# Editing a minibinder against a bacterial 4Fe-4S ferredoxin

Target, a bacterial 4Fe-4S ferredoxin: MAEKLWEGIPRSEIPWYPTINLDLCNGCQSCIDTCPGDVYDWDEALGHPIVARPENCVVYCMGCAKGCPEEAITFPNKDEIVALVKQLRVKYAVS

Starting binder: SIADFARAVGDRMREAVRKSGAKSKVPKIDVVQEVAYPAMQRIKRALKGNPELRDMAADMVYNAAGKVIMEIIQ

Computed backbone of the complex, before any changes:
């Protein structure tokens, strides 16, 4: 898990994953159904998704947010992630 | 072969970026994801009964996308 790599960079150092606003979430599960990376579990007791495996989120994918009818899902600023990846590639000697 | 499939997916992503006319990094990355996301959805549905092959094929799309995105970022 901690050793998953994205282009030679430890995936845990790239903070690209969804954040769920539970005040907006209606419990429809479309995010779970559409996710290509198996990021989510379902909280049966509370009736909302859990971001259980954020490291499985495909870097720059926003499919769950685009499909959320309540617009409850947000992602980090893409330009900030570009800047971070530039720094990390130097650190891990990725060319 | 698996290597040929990965190369073809990456080449399709590079072609899509060129055809889009995108001028800056984030729009180009968005185009890569427009190719990658449907491909991963198709793999998930098509290989539902074969988790090992599904996961292998999905990893190939993910890795191909990562390579193209890194080319865009650098």
């Amino acid at each position: 898990m901690a050793e998953k790599l994205w282009e030679g960079i430890p995936r845990s150092e790239i903070p690209w994953y969804p954040t769920i606003n539970l005040d907006l979430c209606n419990g429809c599960q479309s995010c779970i159904d559409t996710c290509p990376g198996d990021v989510y579990d379902w909280d049966e007791a509370l009736g909302h998704p859990i971001v259980a495996r954020p490291e499985n989120c495909v870097v720059y994918c926003m499919g769950c947010a685009k499909g959320c009818p309540e617009e409850a899902i947000t992602f980090p600023n893409k330009d900030e992630i570009v800047a971070l990846v530039k720094q990390l590639r130097v650190k891990y000697a990725v060319s | 072969s698996i290597a040929d499939f990965a190369r073809a997916v990456g080449d399709r992503m590079r072609e899509a970026v060129r055809k889009s006319g995108a001028k800056s990094k984030v729009p180009k990355i968005d185009v890569v994801q427009e190719v990658a996301y449907p491909a991963m959805q198709r793999i998930k549905r098509a290989l539902k009964g074969n988790p090992e092959l599904r996961d292998m094929a999905a990893d190939m799309v993910y890795n191909a996308a990562g390579k193209v995105i890194m080319e865009i970022i650098q």

None of these binders has been made or tested; all structures and outcomes are computed predictions.

## I29R and Q33M

Problem: Good or bad for predicted binding: I29R with Q33M?

Solution: Bad, by a wide margin, so the starting design remains the incumbent. Both positions lie in binder helix 2, against target Tyr60. Arg29 adds a salt bridge to target Asp79, but Met33 loses glutamine's hydrogen bond to the target's Val59 backbone, and binder Val26 loses contact with target Lys78 and Asp79. A long, charged side chain may fit poorly where isoleucine sat, though neither edit can be blamed alone.

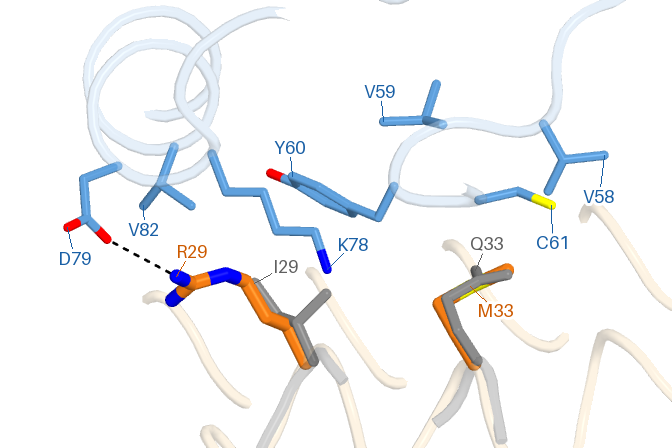
I29R and Q33M near target Val59, Tyr60 and Asp79, with old side chains gray, new ones orange and target residues blue. In every panel, a dashed line is a polar contact in that particular model; a bond that most other predictions lack is treated as absent in the text.

## A65Q

Problem: Is A65Q expected to increase the binder's affinity for the target?

Solution: Yes, an increase is expected, and this variant becomes the incumbent. In helix 3, Ala65 has no lasting contact with the target, whereas Gln65 hydrogen-bonds to target Trp6 and the Val59 backbone. The longer, polar side chain appears to take over the Val59 bond, which binder Gln33 gives up.

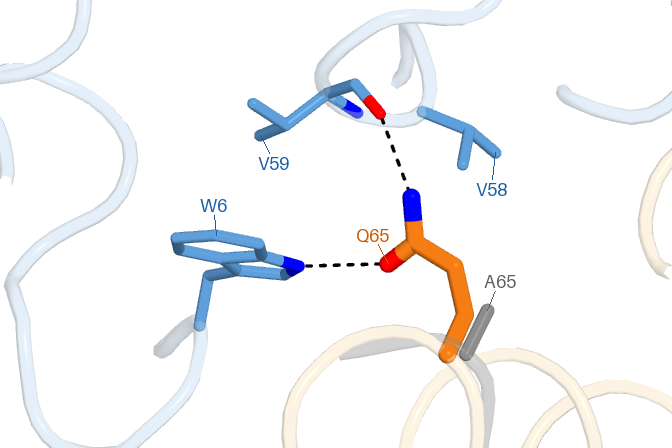
A65Q beside target Trp6, Val58 and Val59.

## I2P

Problem: Evaluate I2P: is the predicted binder better, worse or equivalent?

Solution: Equivalent, so the incumbent stays. Neither residue at this helix 1 position engages the target. Proline can break a helix, but probably disturbs little so near the start of the chain.

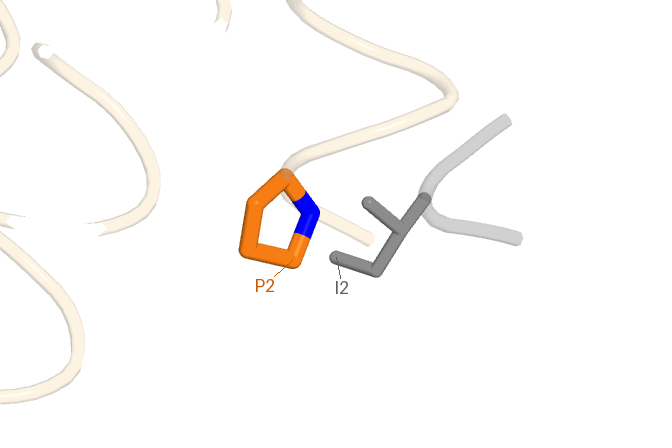
I2P, with the old binder laid onto the new pose and no target residue near enough to draw.

## Q41M

Problem: Is Q41M good or bad for modelled binding?

Solution: Good, and the edit is carried forward. In helix 2, Gln41 hydrogen-bonds to the target's Thr34 backbone; Met41 instead rests against Thr34 and Pro36. Binder Lys44 also gains a bond to the target's Ile32 backbone. Covering the nonpolar proline ring seems to be worth more than glutamine's polar contact.

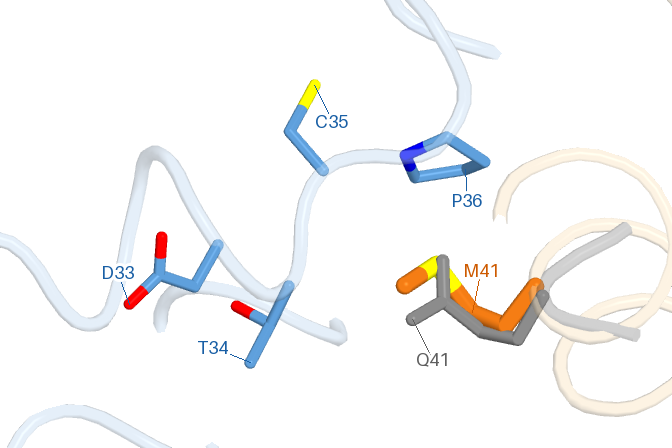
Q41M beside target Thr34 and Pro36.

## K44R and I73F

Problem: Are K44R and I73F together expected to raise affinity?

Solution: No; no change is expected, and neither is kept. In helix 2, Lys44 bonds to the backbone of target Ile32, Asp33 and Cys35, while Arg44 bonds to that of Cys35 and Pro36. In helix 3, Phe73 retains isoleucine's contacts with target Val82, Val85 and Lys86 and adds Arg89. Each replacement plausibly does much the same job as the original.

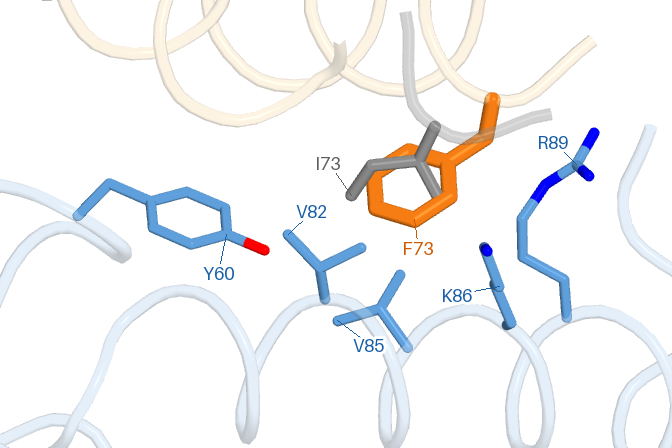
I73F among target Val82, Val85, Lys86 and Arg89.

## K25R and V26I

Problem: Evaluate K25R with V26I: better, worse or equivalent in predicted binding?

Solution: Equivalent, leaving the incumbent in place. Both helix 2 edits preserve the local chemistry. Arg25 still puts a positive charge near target Lys86, and Ile26 leans on target Lys78 and Asp79 just as valine does.

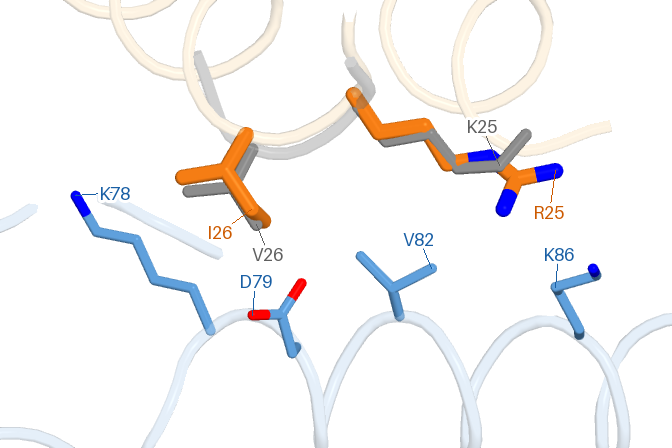
K25R and V26I near target Lys78, Asp79 and Lys86.

## A58M and Y62M

Problem: Good or bad for computed binding: A58M with Y62M?

Solution: Good, and both helix 3 edits join the incumbent. Met58 reaches target Pro36, where alanine had no steady contact. Met62 trades tyrosine's contacts with target Lys4, Leu5 and Trp6 for Pro36 and Val58, while binder Gln65 loses its bond to target Trp6. Flexible, nonpolar side chains gathered around the proline probably outweigh these losses, although the credit belongs to the pair.

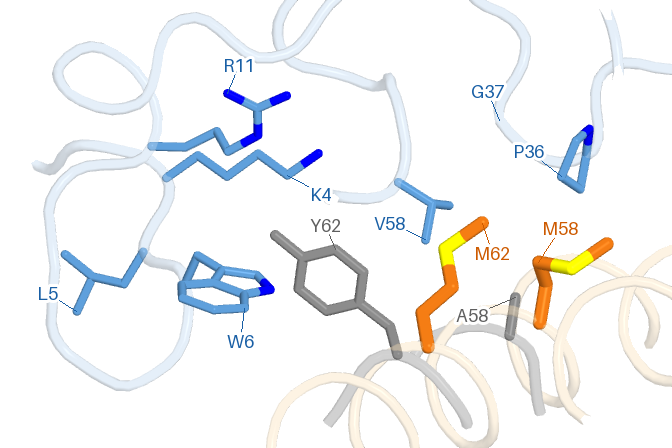
A58M and Y62M with target Trp6, Pro36 and Val58.

## Q33N and K44T

Problem: Should we expect higher affinity from Q33N with K44T?

Solution: No; a large decrease is expected, and the incumbent stands. Asn33 stays against target Tyr60 and adds a bond to its backbone. Thr44 touches target Pro36 but loses lysine's bonds to the Ile32, Asp33 and Cys35 backbone. Threonine's short reach and lack of charge are a likely cause, but this variant does not isolate them.

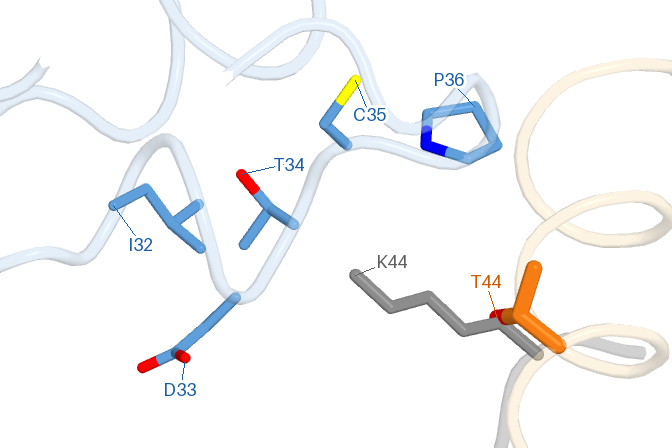
K44T beside target Ile32, Asp33, Cys35 and Pro36.

## K25E and Q65R

Problem: Do K25E and Q65R make a better, worse or equivalent binder in the prediction?

Solution: Equivalent, so neither is adopted. Lys25 only grazes the target, whereas Glu25 forms a salt bridge with target Lys86. Arg65 preserves the bond to the target's Val59 backbone and adds contact with Val58. The new salt bridge brings no evident gain, perhaps because water competes for both charges.

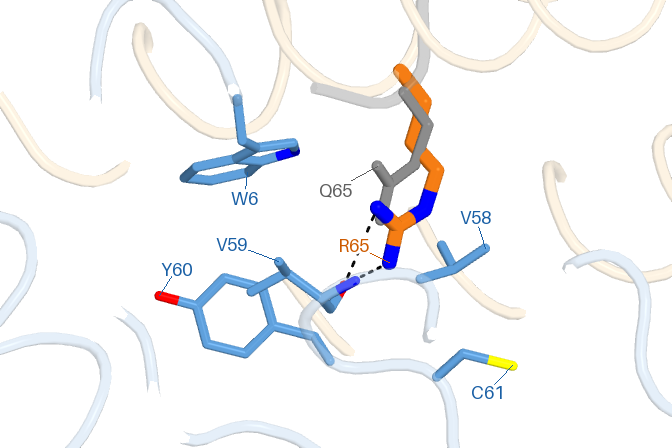
Q65R near target Val58, Val59 and Tyr60.

## V26Y

Problem: Is V26Y predicted to be good or bad for binding?

Solution: Very bad, and the incumbent keeps Val26. Valine sits against target Lys78 and Asp79; tyrosine shifts to Asp79 and Val82, and binder Ile73 loses touch with target Lys86. Since isoleucine is tolerated at position 26 alongside K25R, the aromatic ring may simply be too bulky, though the contacts alone do not explain so large a drop.

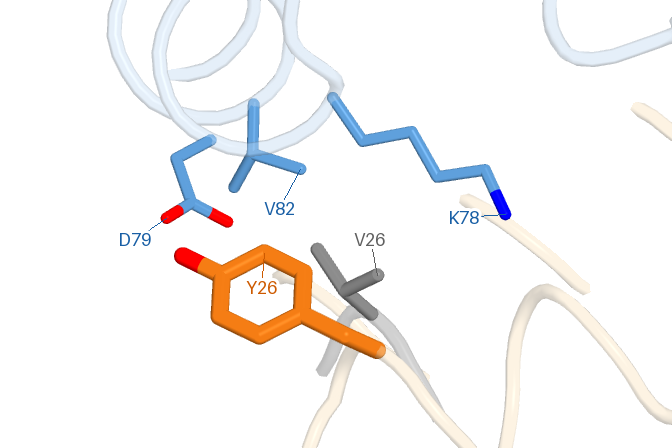
V26Y beside target Lys78, Asp79 and Val82.

## Q65R and I73L

Problem: Is Q65R with I73L expected to strengthen binding?

Solution: No; it is expected to stay about level, and the incumbent is unchanged. Arg65 again holds the target's Val59 backbone. Leu73 lets go of target Lys86 but still covers Val82 and Val85, which suggests that this nonpolar contact is enough.

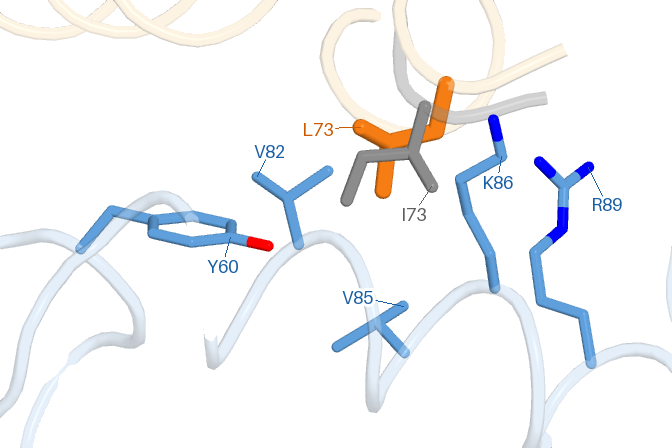
I73L near target Val82, Val85 and Lys86.

## Y37H

Problem: Evaluate Y37H: is the modelled binder better, worse or equivalent?

Solution: Worse, so Tyr37 stays in helix 2. Histidine keeps the bond to the target's Thr34 backbone and the contacts with Pro36 and Gly63, but no longer reaches Cys61. Binder Lys44 also loses its bond to target Asp33. The smaller, more polar ring probably fills this surface less well.

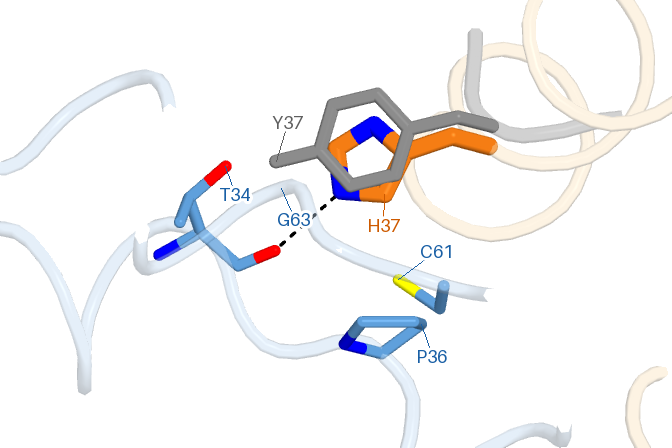
Y37H among target Thr34, Pro36, Cys61 and Gly63.

## K67R

Problem: Good or bad for predicted binding: K67R?

Solution: Neither good nor bad, and the edit is not kept. In helix 3, Lys67 merely brushes target Glu7, while Arg67 lies against it and makes a backbone hydrogen bond. The charge is unchanged, and the closer contact apparently adds little.

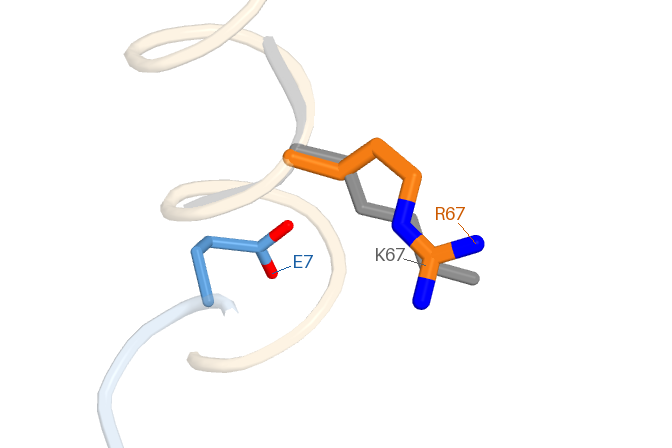
K67R beside target Glu7.

## I73V

Problem: Is I73V expected to increase affinity?

Solution: No; no change is expected, so Ile73 remains. Valine is smaller yet still meets target Val82, Val85 and Lys86. Together with the phenylalanine and leucine variants, this suggests that the site accepts nonpolar side chains of several sizes.

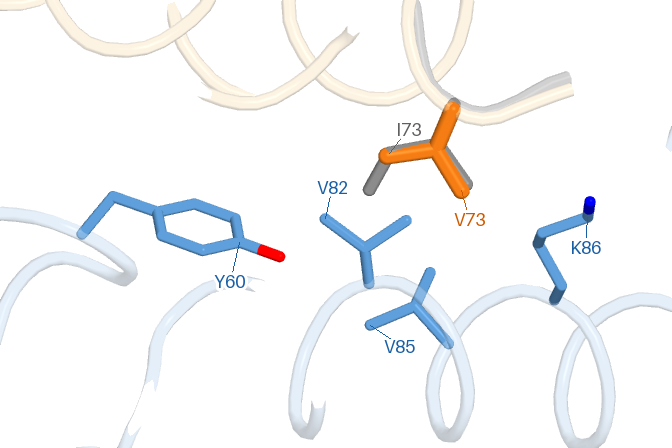
I73V near target Val82, Val85 and Lys86.

## Y37D

Problem: Is the Y37D variant predicted to be a better, worse or equivalent binder?

Solution: Worse, and the incumbent holds. Asp37 only skims the target around Cys61 and Gly63, losing tyrosine's packing and its bond to the Thr34 backbone. Binder Met41 also slips off target Pro36. As with histidine, reduced coverage is the likely cause, and a short, charged side chain is a poor partner for a proline ring.

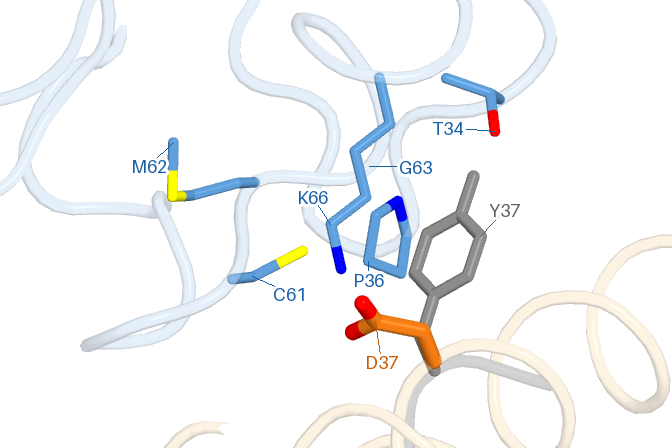
Y37D with target Thr34, Pro36, Cys61 and Gly63.

## M70A

Problem: Good or bad for computed binding: M70A?

Solution: Neither, so the incumbent retains Met70. This helix 3 methionine touches target Trp6, Glu7, Val85 and Arg89, whereas alanine touches only Glu7. The contacts do not explain why so much packing can go without a clear cost.

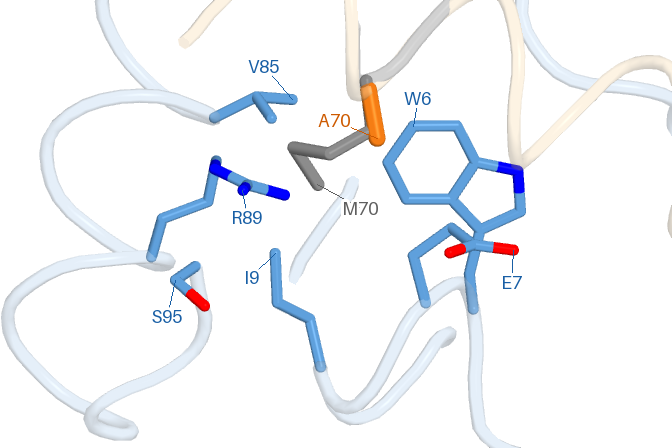
M70A near target Trp6, Glu7, Val85 and Arg89.

## A65Q, Q41M, A58M and Y62M together

The best design carries these four edits and is predicted to bind far better than the start, with a confidently modelled interface.

Final binder: SIADFARAVGDRMREAVRKSGAKSKVPKIDVVQEVAYPAMMRIKRALKGNPELRDMAMDMVMNAQGKVIMEIIQ

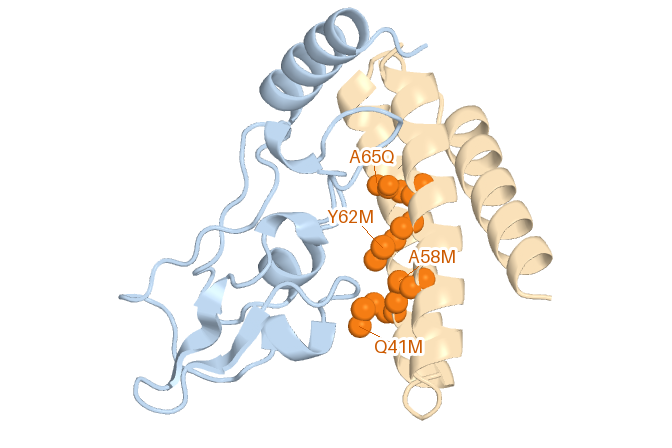
The final complex, with the target pale blue, the binder pale orange and the side chains changed by Q41M, A58M, Y62M and A65Q as orange spheres.

## What this target wants from a binder

The predictions favor nonpolar cover over target Pro36 and Val58, supplied by binder Met40, Met41 and the pair Met58 and Met62, with the large ring of Tyr37 alongside. They also favor long hydrogen-bond donors that reach the target's backbone: lysine at binder position 44 and glutamine at 65, with arginine tolerated at each in paired edits. Binder position 26 suits a compact, branched side chain, while 73 accepts a range of nonpolar ones. The best design also keeps binder Ile29, Gln33 and Ile69 against target Tyr60, and binder Asp30 paired with target Lys78.

In the binder, the predictions argue against tyrosine at 26, histidine or aspartate at 37, and the combinations I29R with Q33M and Q33N with K44T. The edits tried at positions 2, 25, 67 and 70 make little predicted difference, even when they add or remove contacts.